Scientist: A loop tyrosine, followed by a serine and a proline, marks this site on uroporphyrinogen-III synthase from Hyphomicrobiales. The binder is a 73-residue minibinder.

The target sequence is: MRLLVTRPEPEATRTAERLRALGHEPVLAPLLEARFLDPAPPGFRPAAILLTSGNGLRGLLRWPDFRAWLDIPVLAVGDRTATAAREAGFRDVRSADGDGEALASLAIATLDPAAGTLLYPAAVDRAGLWPDKLTATGFTISLVETYRMDPVAALPDPVADDLHQGRLDGVLLYSPRTAKTFVGLVARLDPQPPLDHLSIYALSANVASVLTFGSVLIADEPTDDALLARIPPGMGTSPSGVR

The starting binder is: GYTKEELVNMVDRELFERVASAMTDEELEELMDAIMDYQFDDPDFDPSMEEVSDFQLRFIWRELKERERRRRQ

Computed backbone of the complex, before any changes:
């Protein structure tokens, strides 16, 4: 089946790989994008910079004087963000190769709380309490909201064309927020595409309740495995294979 | 009480169960939406939280199903 994947990266690629392994053709169209807020740069030189995403890095790079900081240590949550920071010219980049807890542990193990303020260019909408671990240890963190994840303004032209031509078999929707975005984006298409044959794979009843079109199928429980189990097997799976 | 953000980040399963069990159906549905937003829509989602977030979603889902069953009896 040709299936639209709407969750953000890196998870969109992971879902696509799972769908391909099941014999489907994933189409990637994350429905959230970064909107950079361009806050005033900090009035101080950071002792280190903490990065949890490529968007945090891109927000940092939008400050006109960031090149004065290329010698400041950058602690990145993972290798993708660390590589991007090195490519931007940062000379001392360390990867926690993990998560926010791993990032906090790396900072505690390698930085001096008395050496100065840590800069955290972050999303407006964020979860995770890992920064509290750092402040409890004696670090000072300057959190600067540099970007927000906003709904995209439109479906990509190839996706809109797939909808109009009836080439899209289904859509995976993991949250009510993404479902509302998808419904709104489709509603703005002119002319309206044929939607009667579109299967909607919804993670929960709350997600499903947003939909005003398509054939909605709800995961038996709110997990990624249960959602994917609702999708009929694709061409690459044996009819006698594991279900 | 605990905020939604505190509950979304709560790794202590027994504490989560106690707090969530005291919540109303509406509060549990809002919490379930917040957990889904974190796990599936947040580009800064902490991968080490995957098992915790899956547990939280399953617990709320089972709790709401059990409450519905009890109302029918």

Colleague: Every structure and binding outcome here is predicted, and none is measured. Each mutant is compared with the parent sequence, meaning the best binder so far.

Scientist: Is the binder mutant R62P expected to keep, gain or lose binding?

Colleague: Likely to lose a great deal. In helix 4, R62 only grazes target E221, yet the mutant cannot be placed reliably on the target. Proline probably disrupts the helix.

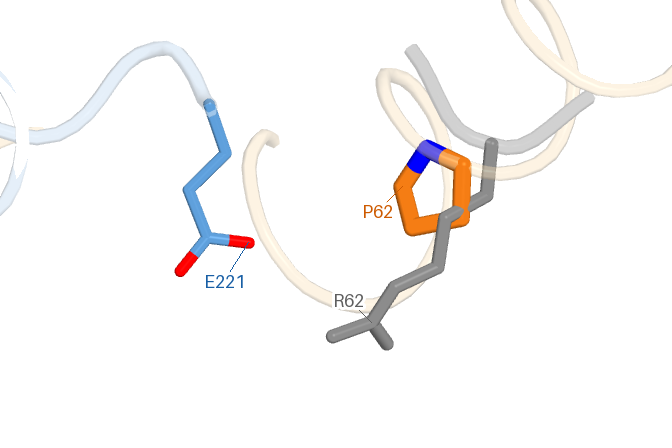
R62P laid onto the parent's pose, with the old side chain gray, the new one orange and target E221 blue. Throughout, dashed lines are the polar contacts of just the one model drawn; some don't hold up in repeat predictions, and the text doesn't count them.

Scientist: How would you classify D33E: stronger binder, weaker binder or no change?

Colleague: Much stronger, by prediction. This helix 3 residue trades a hydrogen bond to target N206 for packing against P176, while binder M32 and M36 gain contact with target P222 and S175, respectively. The longer side chain may let the helix settle better. D33E joins the parent sequence.

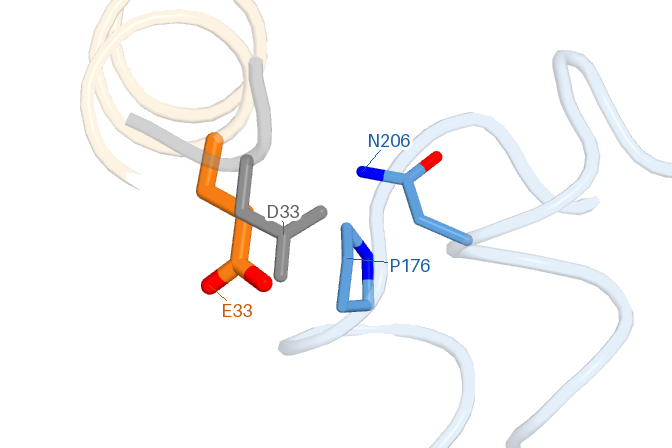
D33E with target P176 and N206.

Scientist: Is D46R bad news for binding?

Colleague: Yes, predicted binding suffers badly. Loop residue D46 lies against target D99 despite their like charges. Arginine might seem a better match, but it finds no lasting contact, so local fit may matter more than charge.

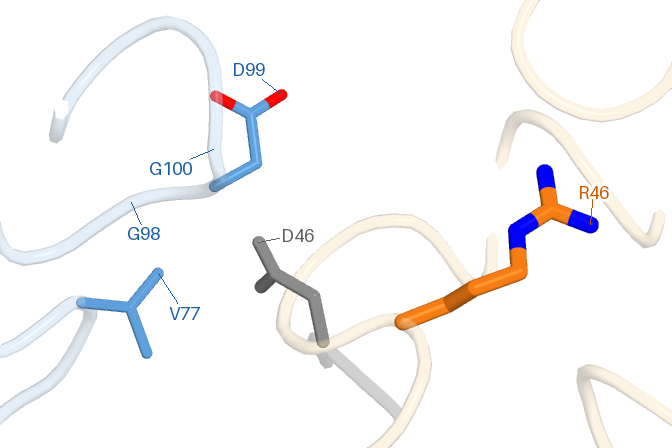
D46R with target V77, G98, D99 and G100.

Scientist: Do D37Y and P47Q together make a weaker or stronger partner?

Colleague: Weaker, the predictions suggest. In helix 3, D37 skims target S175 and R177, whereas tyrosine rests against D125 and R177. In helix 4, position 47 stays marginal, brushing target R14 and now R80. These contacts don't explain the loss, and neither mutation can be blamed alone.

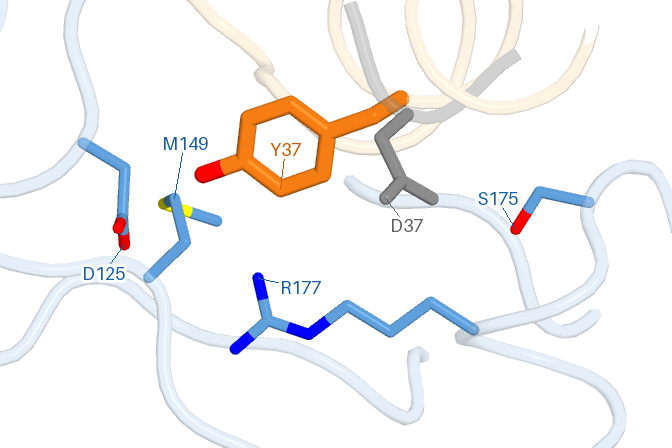
D37Y with target D125, M149, S175 and R177.

Scientist: Should E6V keep, gain or lose binding?

Colleague: It is expected to keep it. E6, in helix 1, hardly reaches target L129, and valine holds no stable contact. Contacts gained elsewhere bring no clear benefit, so the mutation is not carried forward.

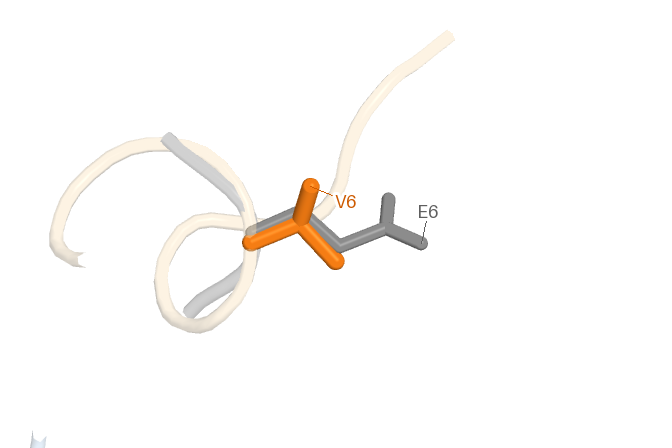
E6V, with the parent binder laid onto the mutant's pose.

Scientist: Which bin takes N9T: stronger, weaker or unchanged?

Colleague: About unchanged, as modelled. In helix 1, N9 hydrogen-bonds to the backbone of target A127 and leans on G128. Threonine does neither, which suggests these contacts are dispensable. The parent sequence keeps N9.

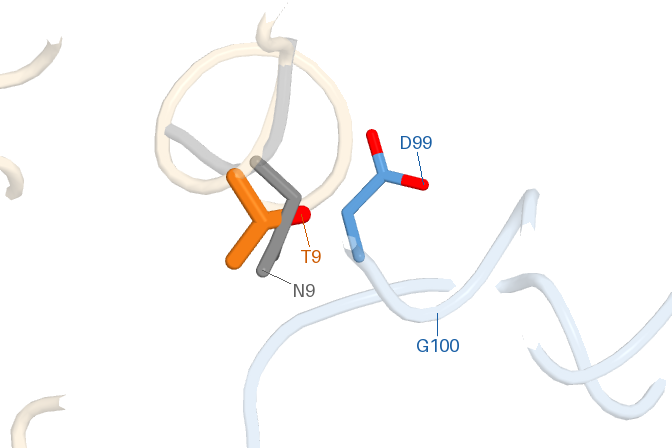
N9T with target D99 and G100, the parent laid onto the mutant's pose.

Scientist: Frankly, does M32G hurt?

Colleague: Yes, computed binding falls sharply. M32 reaches from helix 3 to target P222, and glycine loses that nonpolar contact. Its flexibility may also loosen the helix.

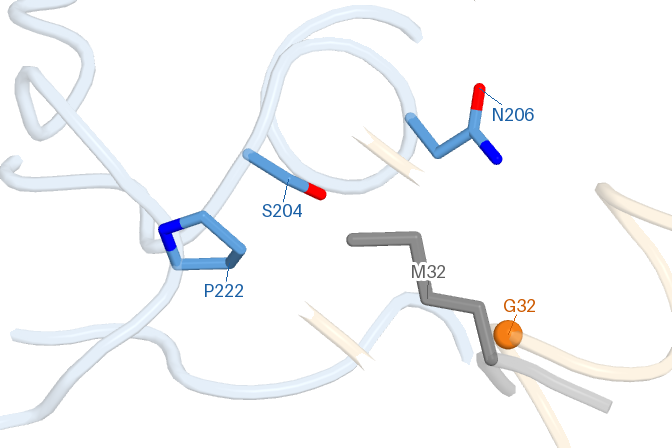
M32G with target S204, N206 and P222.

Scientist: Is the F40L mutant a weaker or stronger partner?

Colleague: Far weaker, it appears from the prediction. The F40 ring on helix 3 nestles against target R7, Y174 and L203. Leucine merely brushes R7, P8 and Y174, and binder M32 loses target P222. The smaller side chain probably underfills this patch.

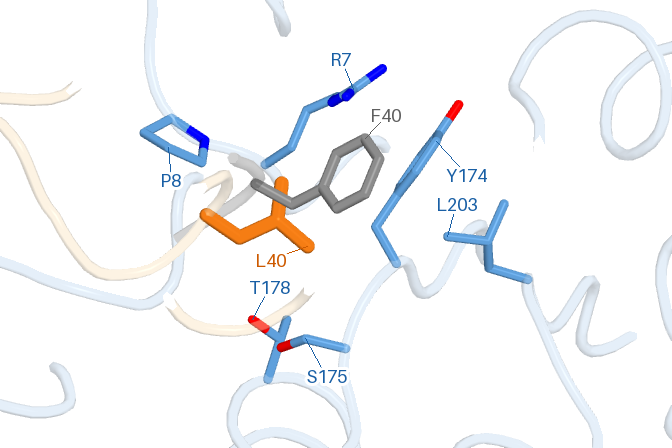
F40L with target R7, P8, Y174 and L203.

Scientist: With E33V and P47E, is binding kept, gained or lost?

Colleague: The mutant is predicted to lose binding. Valine still meets target P176, as E33 does, and binder E47 and E50 gain salt bridges to target R14. The contacts don't account for the decline, and the mutations' effects can't be separated.

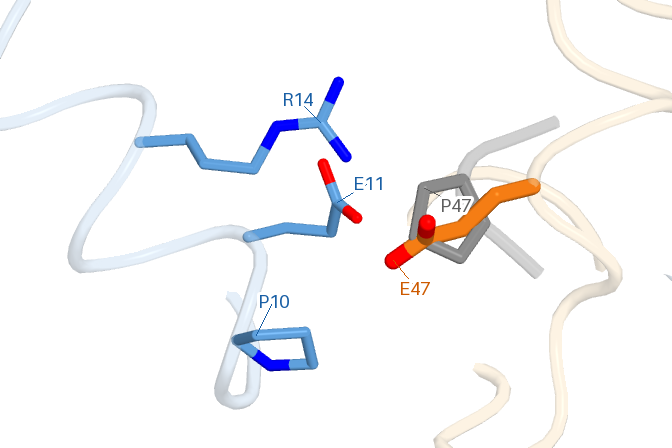
P47E with target P10, E11 and R14.

Scientist: Sort D41T for me: stronger, weaker or no change?

Colleague: A weaker predicted binder. D41, in helix 3, sits against target L32 and hydrogen-bonds to S175 and T178. Threonine makes only glancing contacts, presumably because it cannot replace a carboxylate that accepts bonds from both hydroxyls.

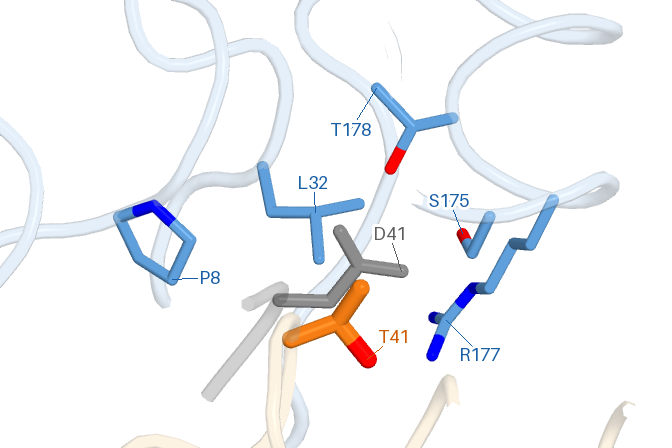
D41T with target L32, S175 and T178.

Scientist: Does M36Y spell trouble?

Colleague: Yes, modelled binding drops steeply. M36, in helix 3, fits among target S175, L203, N206 and V207. Tyrosine keeps the first two, adds P176 and hydrogen-bonds to S204, but loses N206 and V207. Its rigid ring may be the wrong shape.

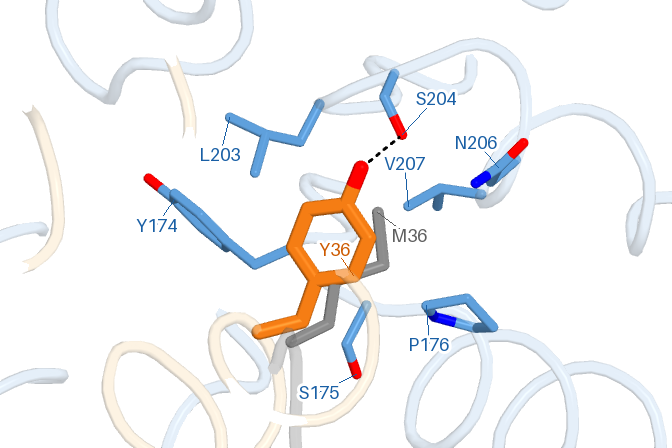
M36Y with target S175, L203, S204, N206 and V207.

Scientist: Is the mutant with E5Q and R58P weaker or stronger?

Colleague: Much weaker, according to the prediction. Position 5, in helix 1, stays at the fringe of the target loop around R126. R58 lies against target T223, which proline scarcely reaches. A proline within helix 4 is the likelier culprit, though this pair can't establish that.

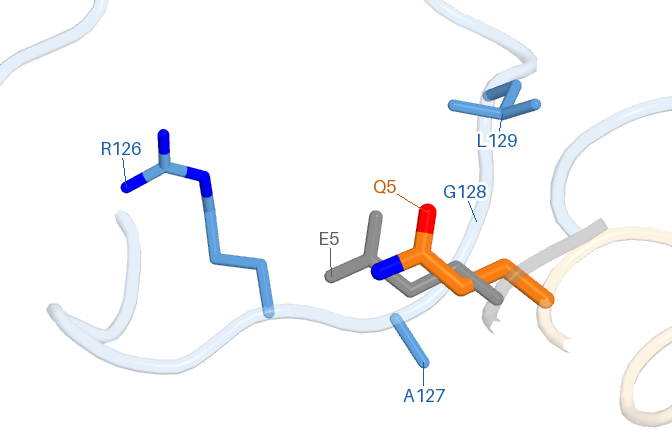
E5Q with target R126, A127, G128 and L129.

Scientist: Would D44H keep, gain or lose binding?

Colleague: A heavy loss is expected. Loop residue D44 hydrogen-bonds to target S53 and Y147, while histidine finds no consistent partner. A compact carboxylate seems to suit those hydroxyls better than a ring does.

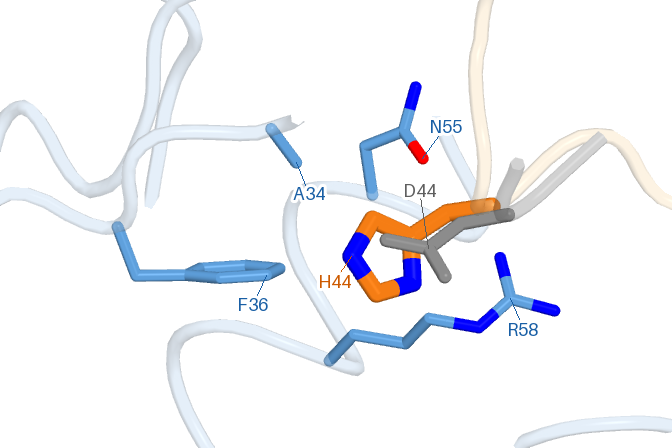
D44H with target A34, F36, N55 and R58, the parent laid onto the mutant's pose.

Scientist: Where does M36L fall: stronger, weaker or no change?

Colleague: Far weaker, as computed. Leucine touches target P176 and L203 but gives up methionine's contacts with S175, N206 and V207. Being hydrophobic is apparently not enough, and its shorter, branched shape may limit its reach.

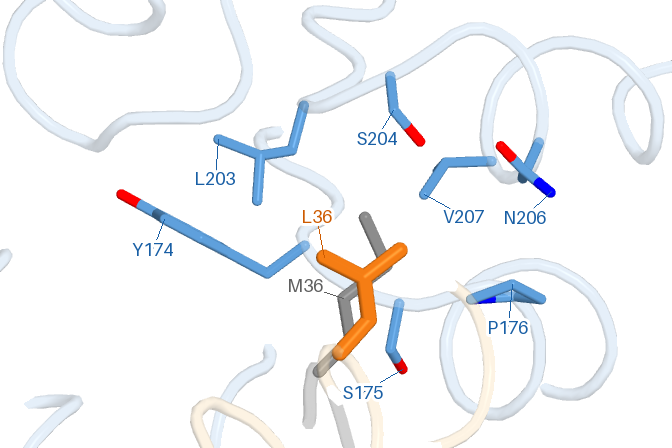
M36L with target S175, P176, L203, N206 and V207.

Scientist: Is M36Q bad news?

Colleague: No, good news: predicted binding rises. Glutamine keeps methionine's packing against target S175 and L203 and, although it loses V207, hydrogen-bonds to S204 and N206. Tyrosine also bonds to S204, so the advantage probably lies in a slender, flexible chain with a polar tip that reaches both. M36Q joins D33E in the parent sequence.

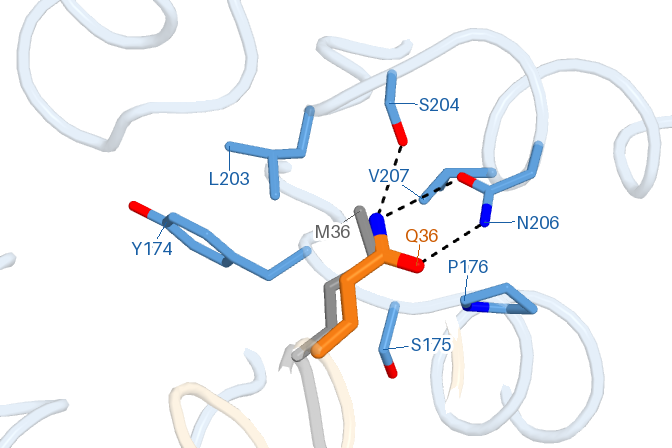
M36Q with target S175, L203, S204 and N206.

Scientist: Does E50K make a weaker or stronger partner?

Colleague: Apparently neither, in the prediction. E50, in helix 4, forms a salt bridge with target R14, and lysine has no persistent contact. That bridge seems to contribute little. The parent sequence retains E50.

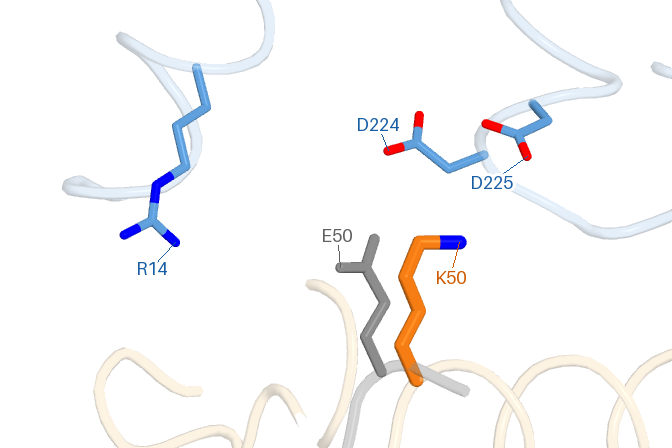
E50K with target R14, D224 and D225.

Scientist: Is the mutant with D37E and D42N expected to keep, gain or lose binding?

Colleague: It is expected to gain. Both aspartates only skim the target. E37 now extends from helix 3 to lie against target R177, and loop residue N42 hydrogen-bonds to the backbone of target D125. Longer reach and less negative charge near D125 may both help, but neither mutation is isolated. Other contacts shift too: binder E5 gains a salt bridge to target R126, while binder Y38 leaves target A127. Both mutations are carried forward.

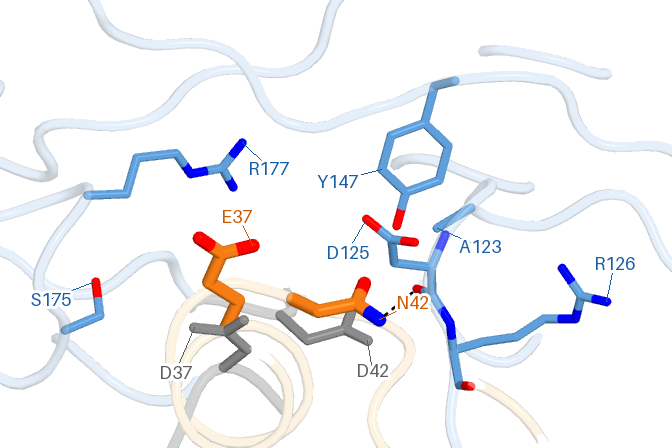
D37E and D42N with target D125, R126, S175 and R177.

Scientist: Which design ranks highest overall?

Colleague: The one carrying D33E, M36Q, D37E and D42N. It is predicted to bind far better than the start, with a confidently modelled interface.

Its sequence is: GYTKEELVNMVDRELFERVASAMTDEELEELMEAIQEYQFDNPDFDPSMEEVSDFQLRFIWRELKERERRRRQ

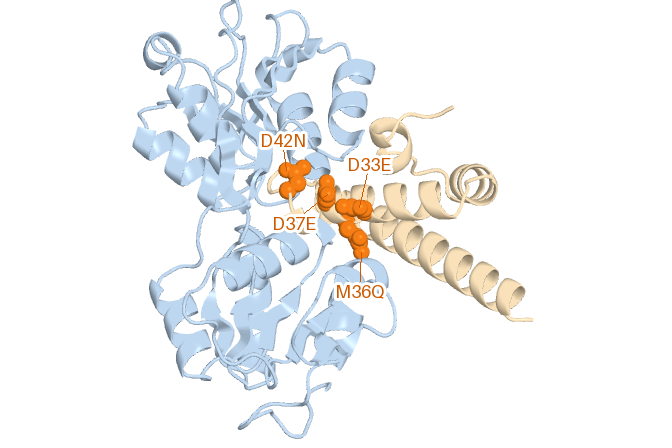
The whole final complex, with the target pale blue, the binder pale orange and the side chains that differ from the start as orange spheres.

Scientist: What does this target want from a binder?

Colleague: The predictions favor a helix 3 that combines packing with well-placed polar groups. That means methionine at 32 against target P222, an aromatic ring at 40 against target R7, Y174 and L203, and glutamate over aspartate at 33, beside target P176. Position 36 does best with glutamine, unbranched and able to bond to target S204 and N206.

They also favor aspartates at 41, for target S175 and T178, and at 44, for target S53 and Y147. Aspartate beats arginine at 46, even beside an acidic target residue. Binder E37 and N42 are favored as a pair, while positions 6, 9 and 50 tolerate the mutations tried.

They argue against proline in helix 4, trimming the side chains at 32 or 40, and leucine or tyrosine at 36. An added contact or a better charge match does not by itself ensure stronger predicted binding.